# Designing a minibinder for UPF0146 protein DRN47_06300

Target, UPF0146 protein DRN47_06300: MTNSSFYKELALFIFQNFRNAKKIIELGVGFSPQTAIKLRQLLPRIEIIVVDKNPEALKGLDSYGLKAVQDDLFNPKLEIYRSTDLLYSIHPPLELIEPMKNLAERVKALLLIKPLSEDAYFYGFYKWKQVKLSPCTLYLWRNE

Starting binder: MLSLEELVERGRKRAKELREKYKGYDVIAIYRDMPSYGRRLYFIAKRPGEEPLISPVDVENLPQ

Predicted starting complex, target first:
């Protein structure tokens, strides 16, 4: 379980570094929507979407002012992601990281990932930019 | 629910098959129980002295 202070710190980091974003999407929100909830509070006027394949993970999230969308990231419905400034994911399944990168490339969005600790080694994040959010390392993919 | 011994044997057997497919690679099995995605075995292939492969080379869903 991720420390509850991490979710707040990530929301603050996104707020501070992507303050001009108009559309932000959390990929694979699962049962941990705390960052998106905080981000909604910090950025009340932008579009914030949370996505998961499992509809149970999405139940009740509309009560927090979030757009909850069901989608399969192995076969994403691109219209959901069009014109997105930032995609981010917290502890995604290892097999979804490459599909997430491909999605970000297709829609020309930045992608920020907080991996499960071992997945920095197993996926490798080759050519990704490392971003420090002490004590954690995040990984940023940029279309360049 | 699979016992630990069964899980280890299942992982070893599949990793051996994958080593035949990915000749020259080390293949390891990793067990995870993921919220929203369930219990899984992940298979990671890496060639000694080289960059890791992108993503797992196989994922096996386990009965709950």
């Amino acid at each position: 379980m991720t420390n509850s202070s991490f979710y707040k710190e990530l929301a603050l980091f996104i707020f501070q570094n992507f303050r001009n974003a108009k559309k932000i999407i959390e990929l694979g929100v699962g049962f941990s929507p705390q960052t998106a909830i905080k981000l909604r509070q910090l950025l009340p006027r932008i579009e914030i979407i949370v996505v998961d394949k499992n509809p149970e993970a999405l139940k009740g999230l509309d009560s927090y002012g979030l757009k909850a969308v069901q989608d399969d990231l192995f076969n994403p419905k691109l219209e959901i992601y069009r014109s997105t400034d930032l995609l981010y994911s917290i502890h995604p399944p290892l097999e979804l990281i490459e599909p997430m990168k491909n999605l970000a490339e297709r829609v020309k969005a930045l992608l920020l990932i907080k991996p499960l600790s071992e997945d920095a080694y197993f996926y490798g994040f080759y050519k990704w930019k490392q971003v420090k959010l002490s004590p954690c390392t995040l990984y940023l993919w940029r279309n360049e | 629910m699979l016992s630990l011994e069964e899980l280890v044997e299942r992982g070893r057997k599949r990793a051996k098959e994958l080593r035949e497919k990915y000749k020259g690679y080390d293949v390891i099995a990793i067990y995870r129980d993921m919220p929203s995605y369930g219990r899984r075995l992940y298979f990671i292939a890496k060639r000694p002295g080289e960059e890791p492969l992108i993503s797992p080379v196989d994922v096996e869903n386990l009965p709950q």

All structures and outcomes here are computed rather than measured.

## Trial 1

Q: Does the binder change Tyr42→Gln + Ile44→Leu + Glu51→Gln improve predicted binding?

A: No, it is worse. The baseline, or best design so far, remains the starting binder. Neither is placed reliably on the target, so contacts cannot explain the loss.

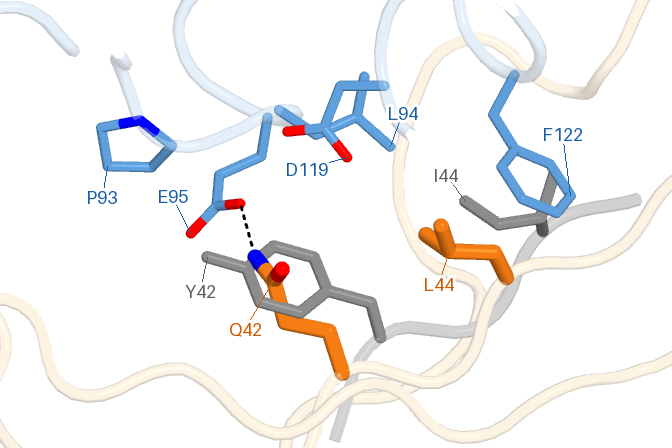
Tyr42→Gln + Ile44→Leu near target Leu94, Glu95 and Phe122, with old side chains gray, new ones orange and target residues blue. Each close-up shows one of several predicted models, with close polar atoms joined by dashes; the text counts only contacts that most of the models share.

## Trial 2

Q: Is Tyr37→Phe + Ile54→Trp predicted to give a poorer binder than the baseline?

A: Yes, a poorer one. Strand 2 loses a hydroxyl and strand 3 gains bulk, but the binding mode remains uncertain. Both mutations are dropped.

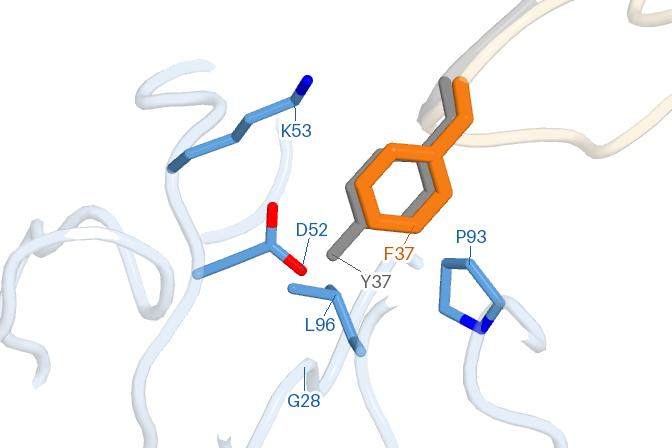
Tyr37→Phe near target Lys53, Pro93 and Leu96.

## Trial 3

Q: Any predicted binding penalty from Gly11→Phe + Ile28→His + Asp58→Pro?

A: None; it is a gain, and all three are kept. The binder now docks in a defined way, with His28 on strand 1 against target Tyr121 and Phe122. Its flat ring plausibly suits these aromatics. Binder Phe11 and Pro58 make no lasting target contact but could influence the fold, so credit cannot be assigned.

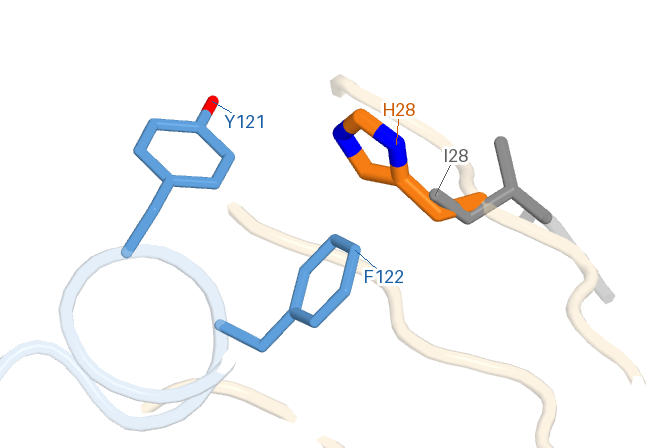
Ile28→His near target Tyr121 and Phe122.

## Trial 4

Q: Would Arg32→Ile + Ile44→Leu + Pro52→Leu bind better or worse than the baseline?

A: Far worse, by prediction, so the baseline stays. Binder Arg32 on strand 1 forms salt bridges with target Glu118 and Asp119, which isoleucine cannot do. Binder Ile44 rests on target Leu94 and Phe122, and Pro52 on target Tyr123. With all three changed, reliable docking disappears.

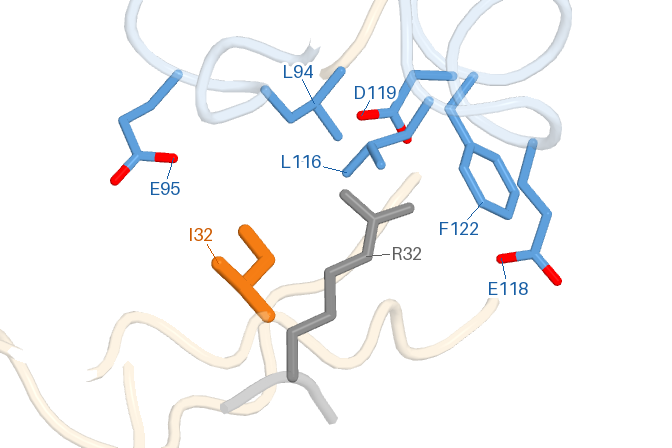
Arg32→Ile, overlaid on the earlier pose, near target Glu118 and Asp119.

## Trial 5

Q: Does His28→Ile + Tyr42→Lys + Pro52→Trp favor or disfavor predicted binding?

A: It strongly disfavors it and is discarded. In the baseline, Tyr42 on strand 2 covers target Leu94 and Glu95 and hydrogen-bonds to the latter. The variant has no dependable placement, perhaps because lysine lacks that ring, or because the other mutations disturb the fit along target Tyr121 to Tyr123.

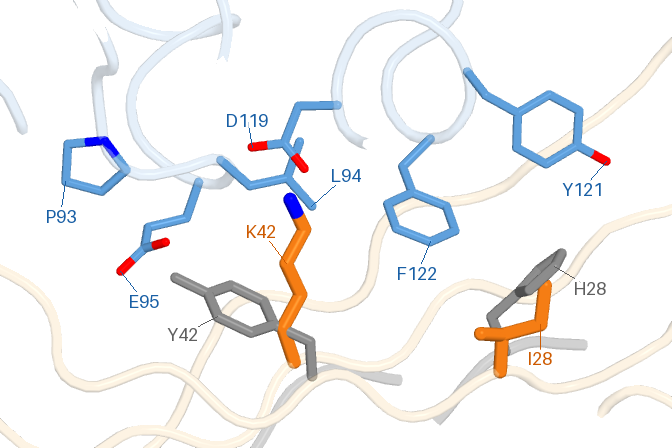
Tyr42→Lys + His28→Ile, overlaid on the earlier pose, near target Glu95 and Phe122.

## Trial 6

Q: What is the binding outcome of Arg32→Asn + Ile44→Val + Glu51→Lys?

A: Predicted binding is severely impaired, and the baseline stands. Docking becomes uncertain. Asparagine lacks the charge for target Glu118 and Asp119, and valine may underfill the space by target Leu94 and Phe122. Binder Glu51 has no stable contact to lose.

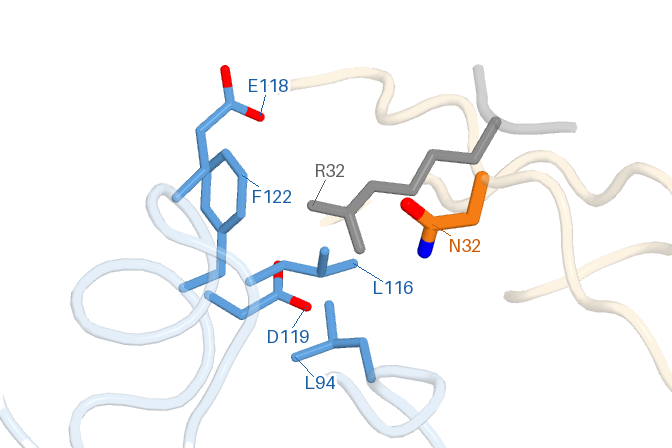
Arg32→Asn, overlaid on the earlier pose, near target Glu118 and Asp119.

## Trial 7

Q: Does Met34→Leu + Ile44→Arg improve predicted binding?

A: No, it falls sharply, and neither is kept. Binder Met34 lies against target Pro93 and Leu116 in the baseline, while the variant finds no clear position. A likely cost is arginine's charge facing the hydrophobic target Leu94 and Phe122, though neither mutation is tested alone.

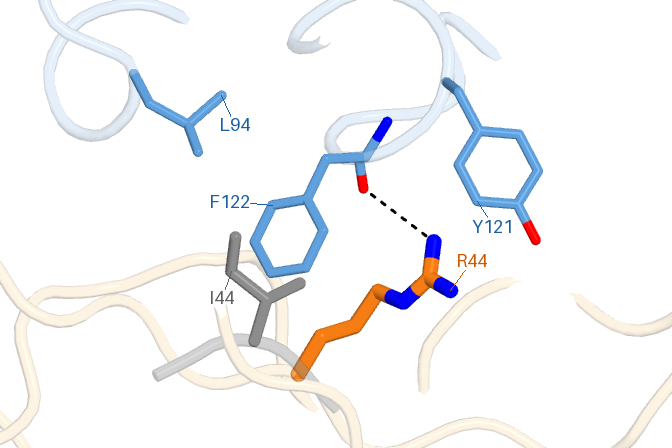
Ile44→Arg near target Leu94 and Phe122.

## Trial 8

Q: Is Arg40→Tyr + Tyr42→Thr predicted to give a poorer binder?

A: No, a roughly equivalent one, so the baseline stays. Binder position 40 trades its salt bridge with target Glu95 for a glancing touch on target Phe74. Binder Thr42 still hydrogen-bonds to that glutamate, and Arg32 gains a salt bridge to it, which may compensate.

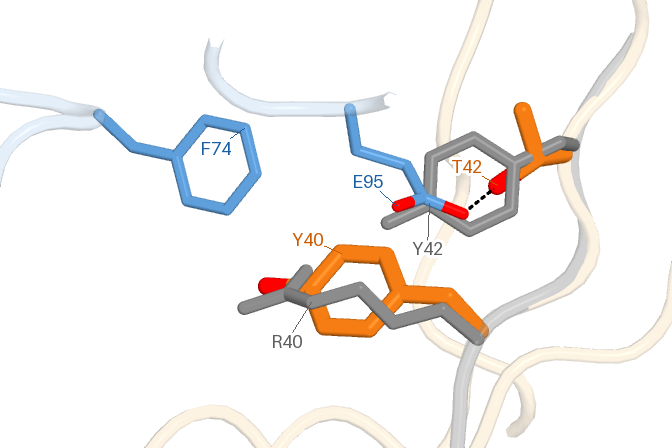
Tyr42→Thr + Arg40→Tyr near target Phe74 and Glu95, with the old binder overlaid on the new pose.

## Trial 9

Q: Any predicted binding penalty from Gly24→Asp + Glu51→Leu + Pro63→Glu?

A: None; it brings a gain and becomes the baseline. Unlike the glutamate, loop residue Leu51 settles against target Glu98 and Tyr123, plausibly adding nonpolar contact while removing charge repulsion. The other two mutations stay off the interface, though they may contribute. Binder Ser36 and Tyr37 also gain hydrogen bonds to target Asn54 and Glu95, respectively.

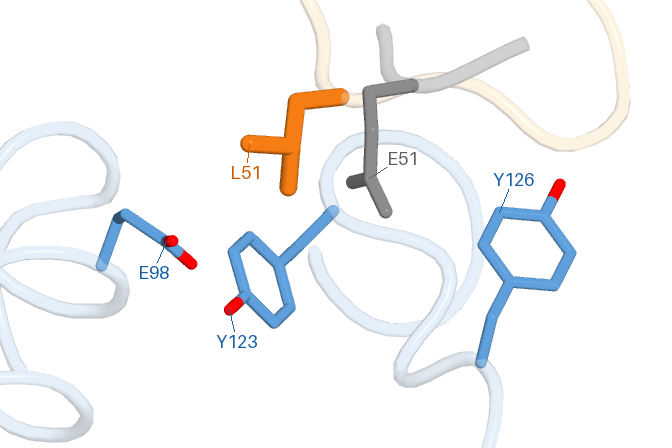
Glu51→Leu near target Glu98 and Tyr123.

## Trial 10

Q: Would Ser36→Gln + Pro52→Trp bind better or worse than the baseline?

A: Much worse in the model, so both are dropped. Binder Gln36 still touches target Gly30 and Phe31, but hydrogen-bonds to target Asp52 instead of Asn54. Trp52 loses proline's contacts with target Phe122 and Tyr123, suggesting that a compact, rigid residue suits this binder loop.

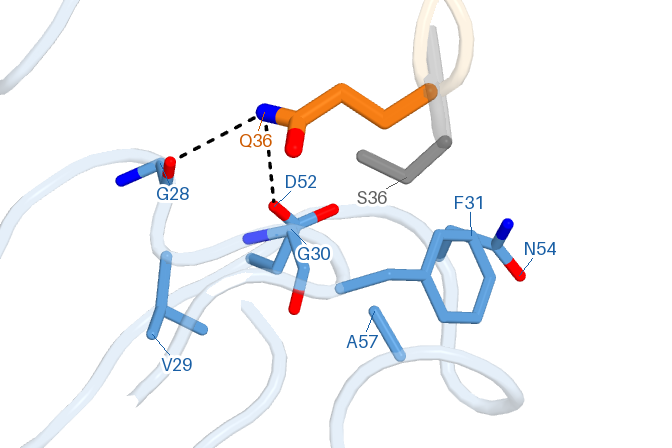
Ser36→Gln near target Phe31, Asp52 and Asn54.

## Trial 11

Q: Does His28→Trp + Ile54→Trp favor or disfavor predicted binding?

A: It disfavors it, leaving the baseline in place. Binder Trp28 still meets target Phe122, but position 54 loses target Leu94, and binder Leu51 and Pro52 leave target Tyr123. The larger rings may disturb how the sheet sits.

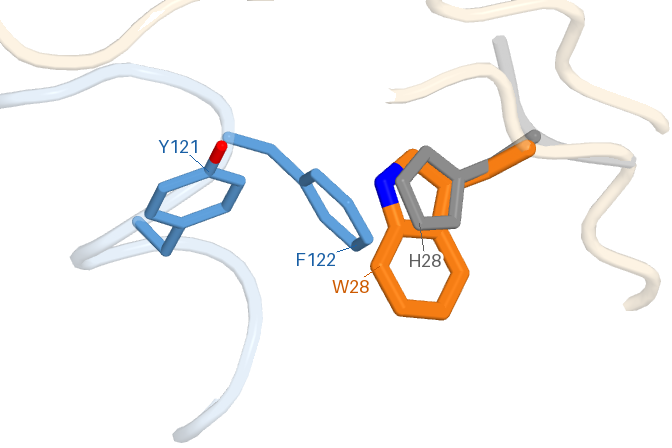
His28→Trp near target Tyr121 and Phe122.

## Trial 12

Q: What is the binding outcome of Lys46→Arg + Leu53→Phe?

A: Predicted binding improves, and both carry forward. On strand 2, Arg46 keeps lysine's packing against target Tyr121 and Phe122. It exchanges a hydrogen bond to target Tyr126 for bonds to the backbone and side chain of target Tyr121, probably helped by its branched guanidinium group. Binder Phe53 has no persistent target contact but could act indirectly.

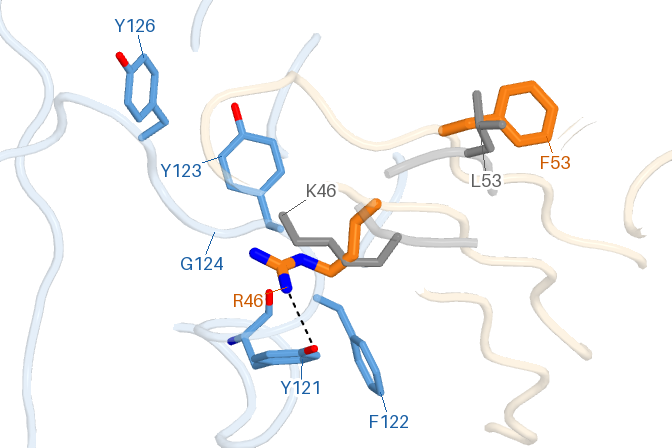
Lys46→Arg + Leu53→Phe with target Tyr121, Phe122 and Tyr126.

## Trial 13

Q: Does Asp33→Asn + Ile54→Leu improve predicted binding?

A: No, it drops steeply, and both are rejected. Binder position 33 stays off the interface, while Leu54 keeps target Leu94 and adds Glu95. The contacts do not explain this loss.

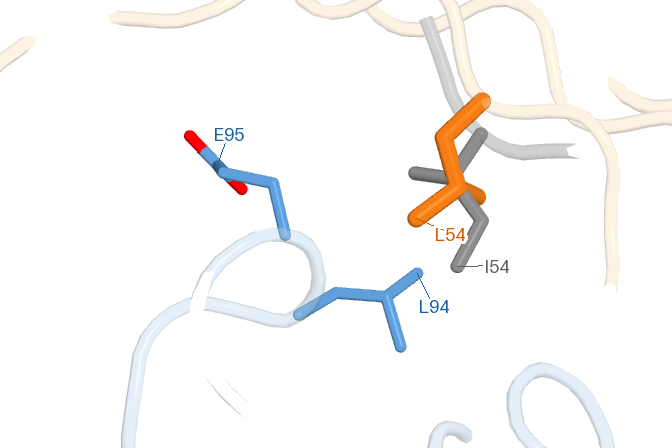
Ile54→Leu near target Leu94 and Glu95.

## Trial 14

Q: Is Glu50→Arg + Pro56→Gln + Asn61→Glu predicted to give a poorer binder?

A: Yes, far poorer, so the baseline holds. Binder Gln56 touches target Glu95 as proline does, and the other positions do not engage the target. Contacts leave the result unexplained, though strand 3 may miss proline's rigidity.

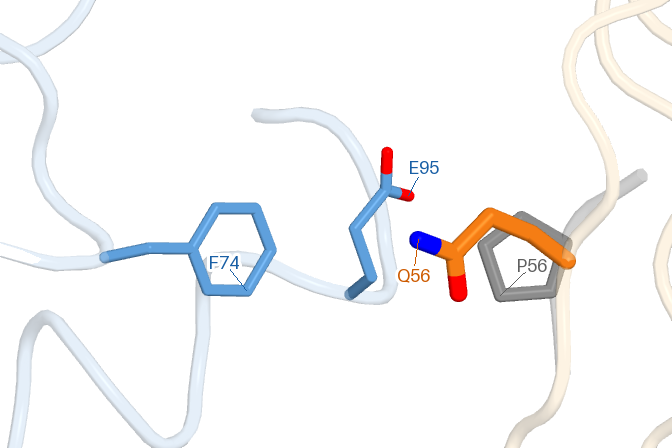
Pro56→Gln near target Phe74 and Glu95.

## Trial 15

Q: Any predicted binding penalty from Gly49→Lys + Asn61→Glu?

A: None; it is an improvement, and both are kept. Where binder Gly49 only grazes target Tyr126, lysine lies against it, plausibly because its long carbon chain suits an aromatic ring. Binder Glu61 on helix 2 makes no regular target contact, and its share is unknown.

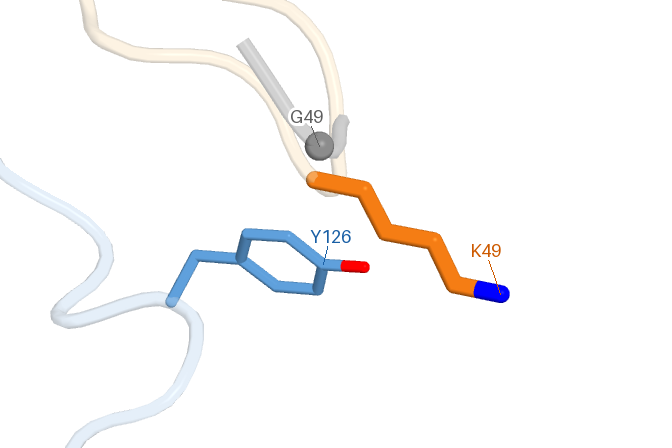
Gly49→Lys near target Tyr126.

## Trial 16

Q: Would Arg32→Tyr + Pro52→Arg + Pro56→Ala bind better or worse than the baseline?

A: It is expected to bind far worse and is discarded. The mutations remove the charge paired with target Glu118 and Asp119 and the prolines touching target Tyr123 and Glu95. Any of these could explain why docking turns unreliable.

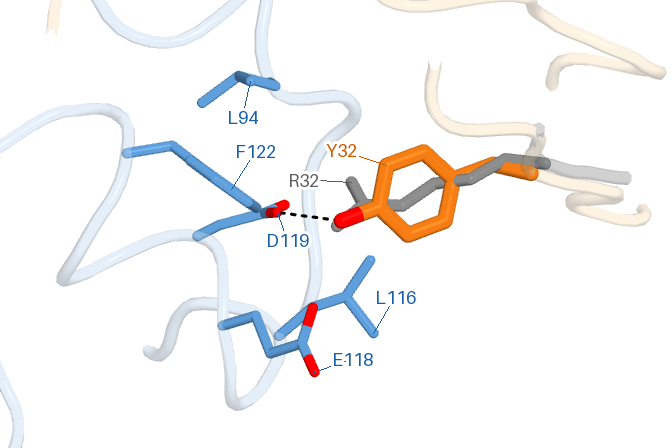
Arg32→Tyr near target Leu116, Glu118 and Asp119.

## Trial 17

Q: Does Tyr42→Ile + Arg46→Asn + Ile54→Val favor or disfavor predicted binding?

A: It heavily disfavors it, and none is kept. Binder Ile42 retains target Leu94 but loses Glu95, which binder Tyr37 also releases. Binder Asn46 bonds to the backbone of target Phe122 and loses Tyr121. Since Val54 keeps isoleucine's partners, positions 42 and 46 seem the likelier causes.

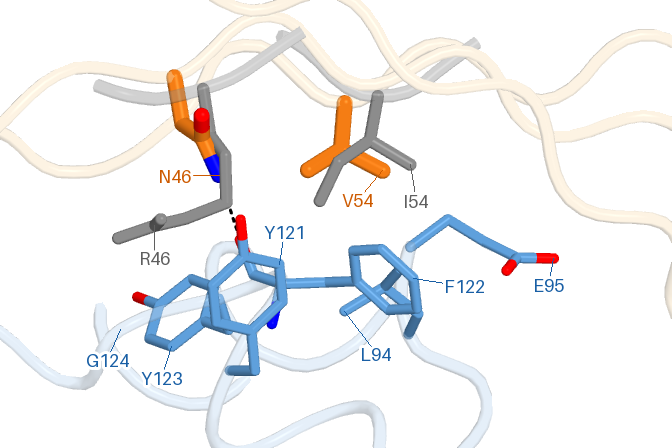
Arg46→Asn + Ile54→Val near target Leu94, Tyr121 and Phe122.

## Trial 18

Q: What is the binding outcome of Arg32→Lys + Arg46→Glu + Leu51→Val?

A: Predicted binding is greatly impaired, so the baseline stays. No trustworthy pose emerges. Lysine preserves the charge, but glutamate cannot donate arginine's hydrogen bonds to target Tyr121, and valine may fall short of target Glu98 and Tyr123.

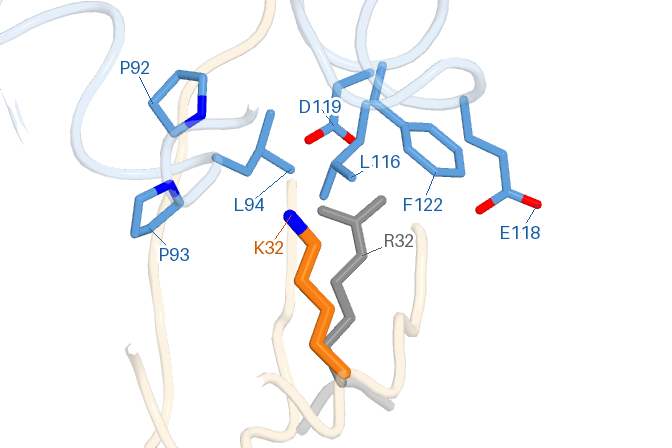
Arg32→Lys, overlaid on the earlier pose, near target Glu118 and Asp119.

## Trial 19

Q: Does His28→Ile + Leu51→Glu + Ile54→Glu improve predicted binding?

A: No, it is much worse and is rejected. The binder no longer docks convincingly. It loses the ring facing target Tyr121 and Phe122, and its new glutamates may repel target Glu98 and Glu95.

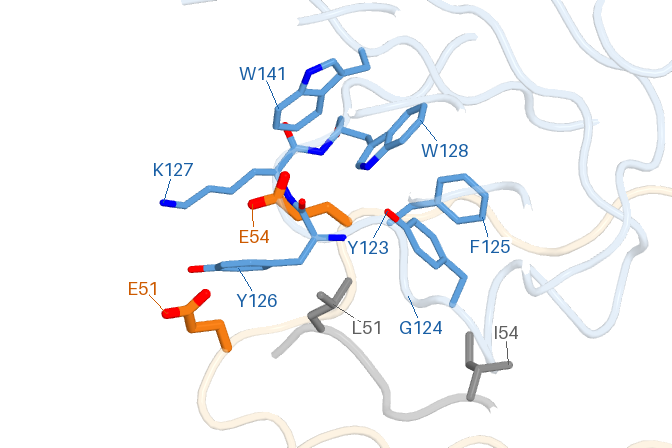
Ile54→Glu + Leu51→Glu, overlaid on the earlier pose, with target Tyr123 and Tyr126.

## What the target wants from a binder

The best design comes from trial 15 and is predicted to bind far better than the start: MLSLEELVERFRKRAKELREKYKDYDVHAIYRDMPSYGRRLYFIARRPKELPFISPVPVEELEQ

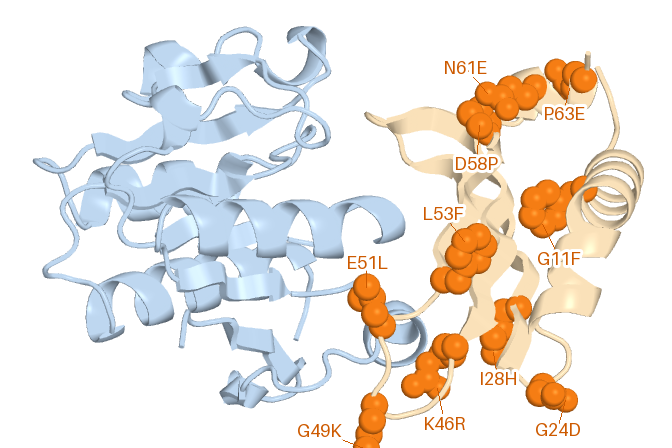
The final complex, with the target pale blue, the binder pale orange and side chains changed from the start as orange spheres.

The predictions favor a binder sheet that covers target Leu94 and Phe122 with medium-sized hydrophobic side chains: Ile30, Ile44 and Ile54. The target's acids are met by positive charges and hydroxyls, with binder Arg32 facing target Glu118 and Asp119, and binder Tyr37, Arg40 and Tyr42 around target Glu95. Along the target's aromatic stretch from Tyr121 to Tyr126, the favored binder offers a small ring at 28, arginine's hydrogen bonds at 46, and packing from Lys49, Leu51 and Pro52.

The predictions argue against replacing binder Arg32 or Pro52, placing charge at 44, putting acids at 46, 51 or 54, or adding tryptophan at 54. Because every trial combines mutations, each of these preferences remains an inference.